Side-chain swaps in a minibinder for an Actinomycetota Nudix protein

A tryptophan, with its broad indole ring, begins a run of hydrophobic strand residues in the target, a Nudix hydrolase domain-containing protein from Actinomycetota. All structures here are predicted, and the effect of each swap is inferred from the modelled interface rather than measured.

Target sequence: MNEHGRAAALRQGALRSFGRLPKPLSRLVTRVVSPSWMAGAVALIEWDGRWLMVDPVYREGWTLPGGLLDRGETPAEAIKREFVEELGIDLDVHGVQPWVLMDSAMRRIDVVFHATIAEDVDPSSITIRTPELVAVGWFSPDDLPQTDQEAGDVISLIKQVRAGGSGLLVR

Starting 76-residue minibinder: MVTTEIVTLRELIEELKEFADPEDNDEFYDVVMKLAKIIRDLADEDDEVEVNIRPEDDGDDDDDDPDFIILIRFIN

In silico complex, binder last:
């Protein structure tokens, strides 16, 4: 089989597989030279009905605290490291059942931990420990600060899952 | 539209691998393997997961790149 016939046969196989996956996954196949995917961990922390949010210098708005996984790091290790580095907090995510979000537009996989701060930590005393953040604060989910589109999409998804109780997505 | 299915983690990974051929599509294979690695850190392959797929097409986006968000929730 020459090189042209082999390539055509393989593209035909990929097209058949697209029929079994949602339309957006078929676009990943056509982006064979697209950038690599990234993996991150973020945390939803609640206190007194409010969410902990940060305002990073590199984004156009507030977001949930977190960051990308380092090489060889588990998501739990990453979120704990990020909280120490950014906020000086030793976050305990043991036994937390996270959500895993895959966002093809950003080519990013995020593990979202719904966790709590240790009771001996005063939530009002949390401060920024890195120049990469402009601010940190607690906000009601009904009156959140301005977010960029990526953070807004993640937050909207979390609200839908929590409202459904079973984790179902609803549009 | 949101599509919701309940499968085992093994079934989810096997379905994604059937679509990904490392000899012809390295980028998609890398996505599948990265997802599998992350999930194995979180759960056993026999655990059931709820897979929710929401396309990012809001109806007035003329970009040919509306994408998707997949939420995987562990039922165990």
């Amino acid at each position: 089989m020459n090189e042209h016939g082999r390539a055509a046969a393989l593209r035909q196989g990929a097209l058949r597989s697209f029929g079994r996956l949602p339309k957006p996954l078929s676009r990943l196949v056509t982006r064979v030279v697209s950038p690599s995917w990234m993996a991150g961990a973020v945390a939803l922390i609640e206190w007194d009905g409010r969410w902990l949010m940060v305002d990073p210098v590199y984004r156009e708005g507030w977001t949930l605290p977190g960051g990308l996984l380092d090489r060889g790091e588990t998501p739990a290790e990453a979120i704990k490291r990020e909280f120490v580095e950014e906020l000086g907090i030793d976050l305990d995510v043991h036994g937390v059942q996270p959500w895993v979000l895959m966002d093809s537009a950003m080519r990013r996989i995020d593990v979202v931990f719904h966790a709590t701060i240790a009771e001996d930590v005063d939530p009002s005393s949390i401060t920024i420990r890195t120049p990469e953040l402009v601010a940190v604060g607690w906000f009601s989910p009904d009156d959140l600060p301005q977010t960029d589109q990526e953070a807004g999409d993640v937050i909207s998804l979390i609200k839908q899952v929590r409202a459904g109780g079973s984790g179902l997505l609803v549009r | 539209m949101v599509t919701t299915e309940i499968v085992t983690l093994r079934e989810l990974i096997e379905e994604l691998k059937e679509f990904a051929d490392p000899e012809d599509n390295d980028e998609f294979y890398d996505v599948v393997m990265k997802l599998a690695k992350i999930i194995r850190d979180l759960a056993d392959e026999d655990d059931e997961v709820e897979v929710n797929i929401r396309p990012e097409d809001d109806g007035d986006d003329d970009d040919d790149d509306p994408d998707f968000i997949i939420l995987i929730r562990f039922i165990n």

Trial 1 swaps isoleucine 69 to glutamate and arginine 73 to lysine in the binder's third strand. The starting design has no reliable placement on the target, so neither residue has assignable contacts. The variant scores below the start and is also unplaced, leaving the cause open.

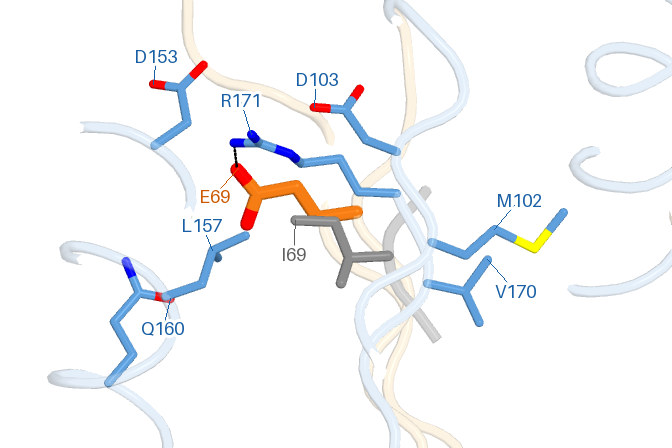
Isoleucine 69 (gray) to glutamate (orange), with target Met102, Asp103 and Leu157 in blue. Here and below, any dashes link polar atoms that lie close in one sampled model; the text goes by what most predictions agree on, which may be fewer bonds.

Trial 2 changes phenylalanine 68 to glutamate and isoleucine 70 to tyrosine on the same strand. Computed binding goes down. Both swaps add polarity, but no dependable contacts link that to the result.

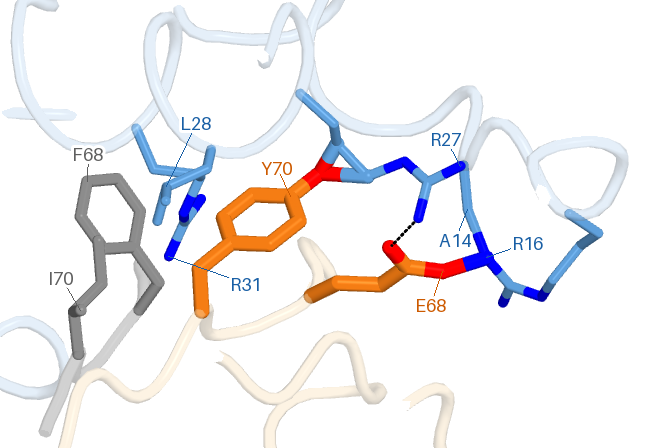
Phenylalanine 68 to glutamate and isoleucine 70 to tyrosine, with target Arg27, Leu28 and Arg31, the old binder overlaid on the new pose.

Trial 3 makes one third-strand swap, isoleucine 72 to lysine, and scores below the start. The pose remains uncertain, though a long, charged side chain may suit this position poorly.

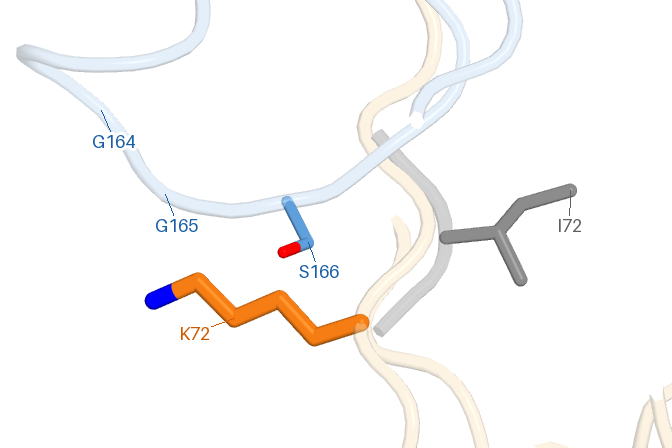
Isoleucine 72 to lysine, with target Gly164, Gly165 and Ser166, the old binder overlaid on the new pose.

Trial 4 pairs arginine 54 to glutamate, in the binder's second strand, with phenylalanine 68 to valine. Computed binding falls, with no trustworthy interface to explain why.

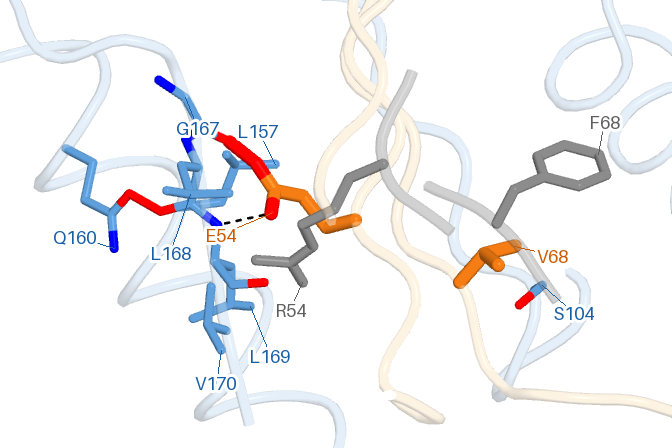
Phenylalanine 68 to valine and arginine 54 to glutamate, with target Ser104, Gln160 and Leu168.

Trial 5 swaps glutamate 27 to aspartate in the binder's second helix and isoleucine 75 to glutamine in its terminal loop. The design scores level with the start and remains unplaced.

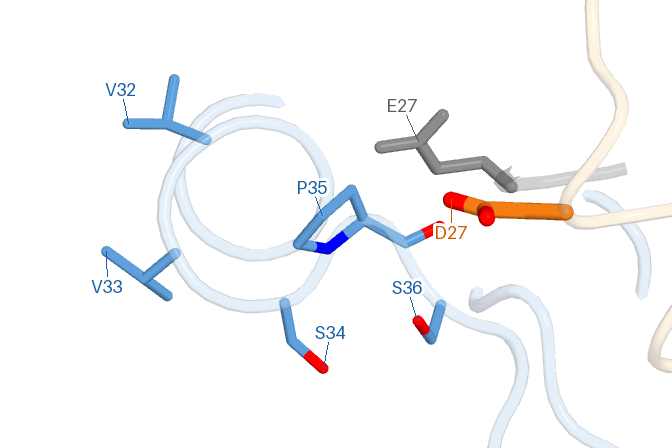
Glutamate 27 to aspartate, with target Val32 through Ser36.

Trial 6 changes phenylalanine 19 to leucine in the binder's first helix, isoleucine 53 to leucine in its second strand and leucine 71 to tyrosine in its third. It scores below the start, and no one swap can be blamed.

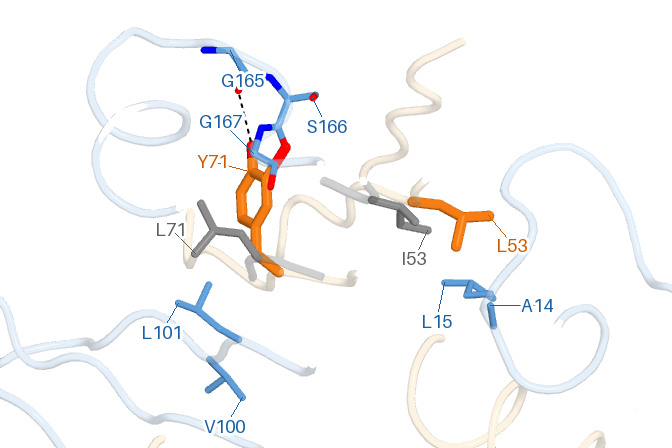
Leucine 71 to tyrosine and isoleucine 53 to leucine, with target Val100, Leu101 and Ser166.

Trial 7 swaps aspartate 21 to tryptophan in a binder loop. Computed binding is essentially unchanged, and the large ring brings no settled pose.

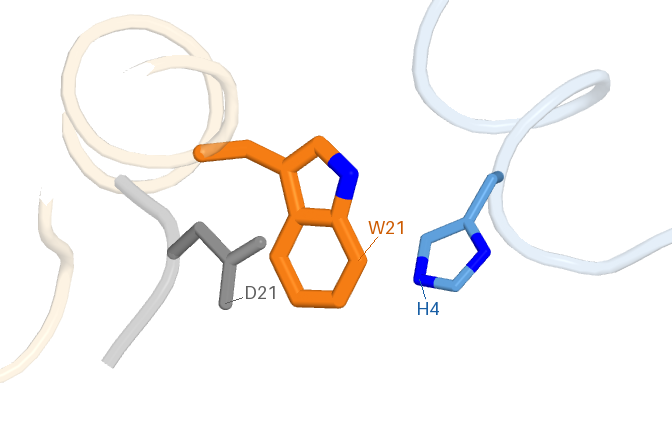
Aspartate 21 to tryptophan, with target His4, the old binder overlaid on the new pose.

Trial 8 removes two negative charges from the binder, taking glutamate 18 to glutamine in the first helix and aspartate 57 to leucine in a loop. It scores about the same as the start.

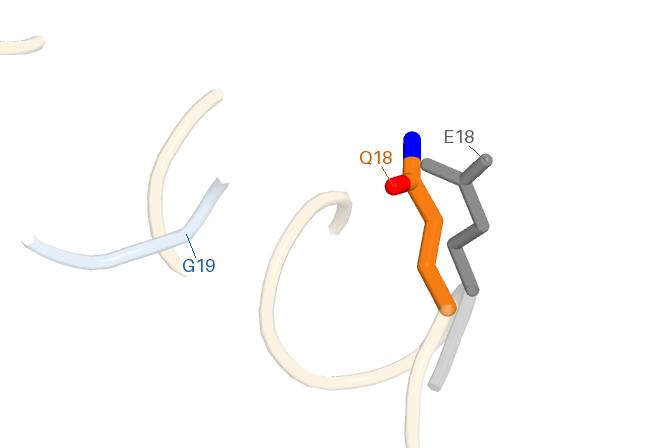
Glutamate 18 to glutamine, with target Gly19, the old binder overlaid on the new pose.

Trial 9 alters only side-chain branching, with leucine 35 to isoleucine in the second helix and isoleucine 53 to leucine. Computed binding holds steady, so the start is still the running best.

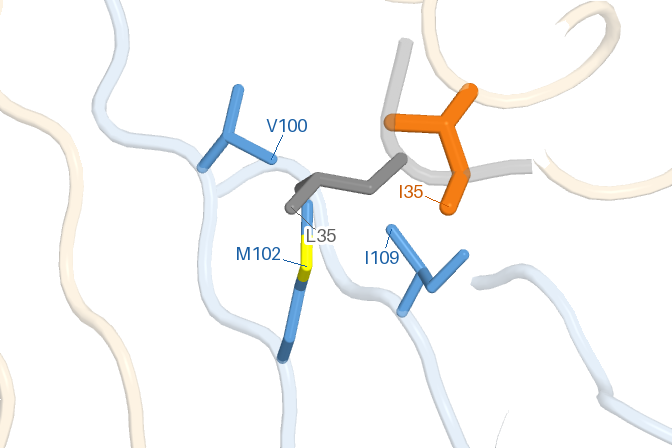
Leucine 35 to isoleucine, with target Val100, Met102 and Ile109.

Trial 10 combines glutamate 27 to aspartate with lysine 37 to glutamate, both in the second helix. Computed binding goes up, and both swaps carry forward. The binder now has a credible pose, in which Asp27 forms a salt bridge with target Arg107 and Glu37 makes no lasting contact. A more acidic helix may suit this arginine-bearing surface, but Asp27 also appears in trial 5 without a gain, so it cannot take the credit alone.

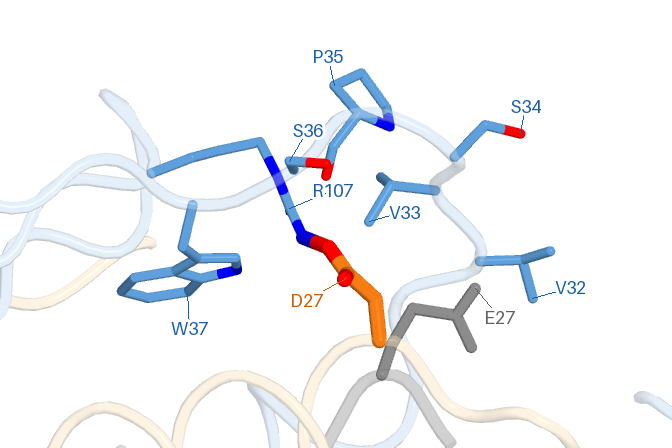
Glutamate 27 to aspartate, with target Ser36, Trp37 and Arg107.

Trial 11 tests phenylalanine 68 to valine alone. The phenylalanine rests against target Ser104 and hydrogen-bonds to it through the backbone. The variant scores on a par with the running best and is not kept. Valine loses the packing but retains the hydrogen bonds, while a shifted pose brings binder Val2 to target Leu157 and binder Arg54 to the backbone of target Asp153. The backbone probably matters more here than the ring.

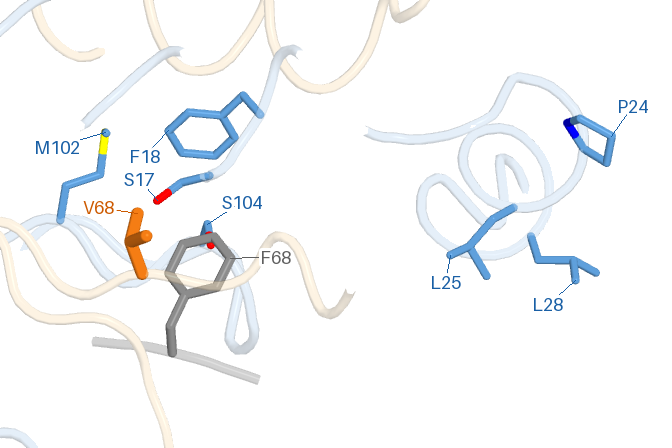
Phenylalanine 68 to valine, with target Met102 and Ser104.

Trial 12 swaps valine 31 to glycine in the second helix, where the valine lies against target Trp37, Met102 and Ile109. The design scores far above the running best and replaces it. Glycine only grazes those three residues, but the pose moves and binder Phe28 and Leu35 both settle onto Met102. Although glycine usually destabilizes a helix, removing the side chain likely lets this one sit closer, so that its larger hydrophobic residues reach the flexible methionine.

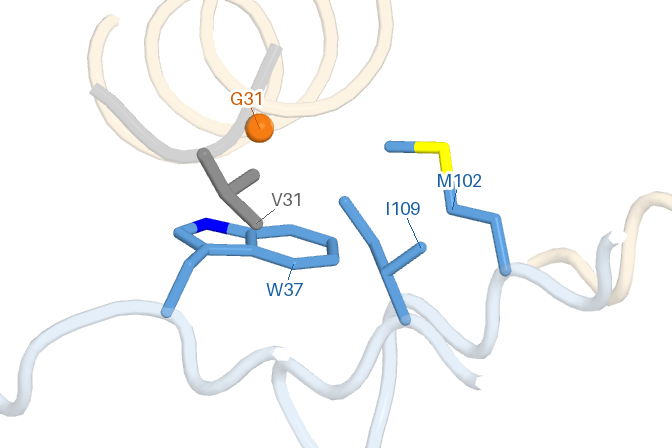
Valine 31 to glycine, with target Trp37, Met102 and Ile109.

Trial 13 changes valine 32 to alanine in the second helix and isoleucine 72 to threonine. Val32 just brushes target Met102, while Ile72 meets target Val100 with both its side chain and a backbone hydrogen bond. Computed binding goes down. Thr72 loses both interactions and only skims target Trp99. The shifted pose adds contacts, including binder Phe74 on Val100, that apparently do not compensate. A polar side chain may fit poorly here, consistent with the lysine of trial 3, though the alanine could contribute.

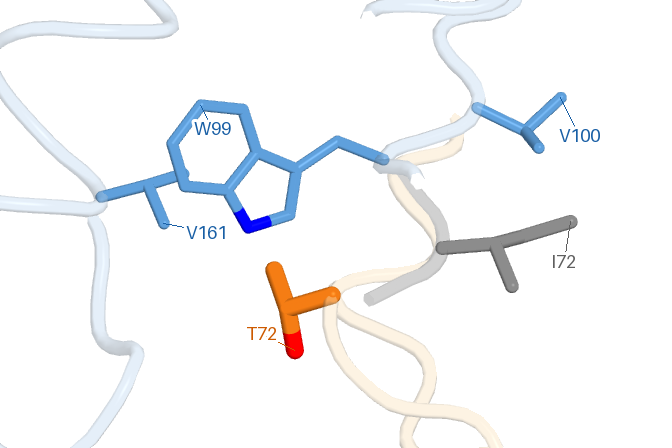
Isoleucine 72 to threonine, with target Trp99, Val100 and Val161.

Trial 14 swaps leucine 12 to alanine in the first helix and isoleucine 72 to valine. Leu12 has no stable target contact, and Ile72 is paired with target Val100. The variant scores above the running best, and both swaps are kept. Ala12 stays off the interface, and Val72 keeps the backbone bond but gives up the packing. As the pose adjusts, binder Leu35 and Ile39 reach Val100 and binder Val32 reaches Met102, while binder Asp41 and Leu42 leave target Thr74 and Val111. A smaller, still nonpolar strand residue may make room for the helix, although neither swap is isolated.

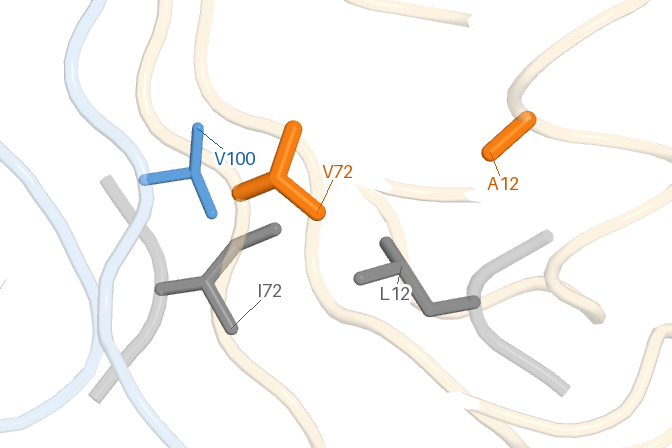
Isoleucine 72 to valine and leucine 12 to alanine, with target Val100.

Trial 15 takes glutamate 23 to glutamine, aspartate 30 to asparagine and arginine 73 to glutamine. Glu23, in a loop, has no regular partner, and Asp30, in the second helix, forms a salt bridge with target Arg31. Arg73 lies on target Trp99 and hydrogen-bonds to the backbone of target Gly165. Computed binding hardly moves, and the running best stands. Gln73 still covers Trp99 and Asn30 grazes target Trp37, but the bridge and hydrogen bond disappear, as does the contact of binder Ile69 with target Leu157. These polar links seem dispensable, unless the swaps offset one another.

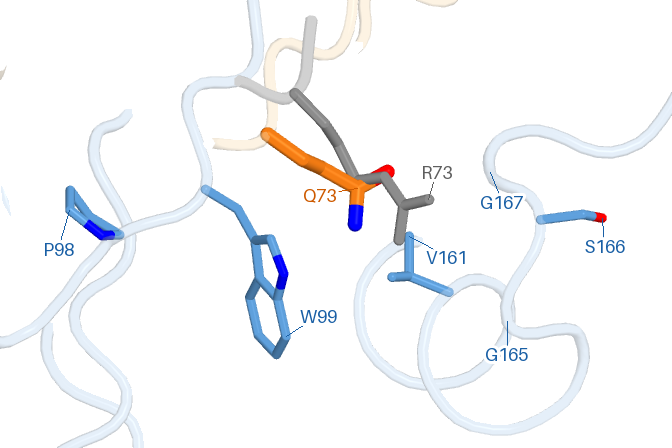
Arginine 73 to glutamine, with target Trp99, Val161 and Gly165.

Trial 16 swaps aspartate 26 to proline in the second helix, asparagine 52 to threonine in the second strand and isoleucine 69 to threonine. Asp26 forms a salt bridge with target Arg27, Asn52 leans on target Leu168, and Ile69 contacts target Asp103 and Leu157. Computed binding goes up, and all three carry forward. Pro26 and Thr52 make only glancing contact with target Arg31 and Gly167, respectively, and Thr69 keeps Leu157 alone. Binder Val32 leaves Met102, and binder Glu56 is no longer close to the like-charged Asp103. Reduced repulsion may help, as may threonine's preference for strands, but the contributions cannot be separated.

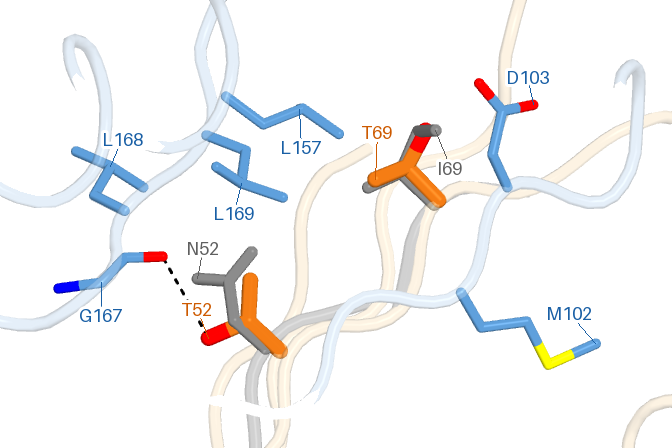
Isoleucine 69 to threonine and asparagine 52 to threonine, with target Asp103, Leu157, Gly167 and Leu168.

The best design overall comes from trial 16. It also carries the swaps of trials 10, 12 and 14, and scores far above the start.

Final sequence: MVTTEIVTLREAIEELKEFADPEDNPDFYDGVMKLAEIIRDLADEDDEVEVTIRPEDDGDDDDDDPDFTILVRFIN

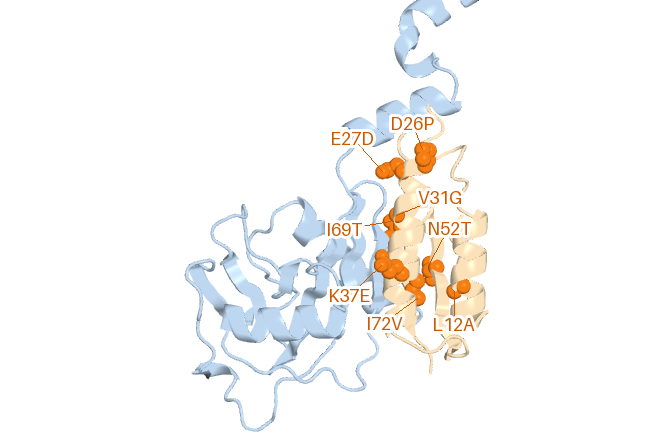
The final complex, with the target pale blue, the binder pale orange and side chains that differ from the start as orange spheres.

The predictions favor a binder that pairs a strand with the target's, with backbone hydrogen bonds from positions 68, 70 and 72 to target Ser104, Met102 and Val100. Position 68 accepts phenylalanine or valine, and 72 does best in designs with a nonpolar, branched residue such as valine. Along this strand, Thr69 meets target Leu157, Ile70 covers Met102, Leu71 contacts target Leu101 and Val161, and a long side chain at 73 lies on target Trp99.

Beside the strand, the predictions favor a helix with glycine at 31, the clearest single gain, and hydrophobic Phe28, Leu35, Ile38 and Ile39 over target Val100, Met102 and Ile109. At the rim, acidic Asp27 and Glu56 complement target Arg107 and Arg171. The models argue against valine's bulk at 31 and lysine at 72 and, less certainly, against threonine at 72, glutamate at 68 or 69, and an acid close to target Asp103.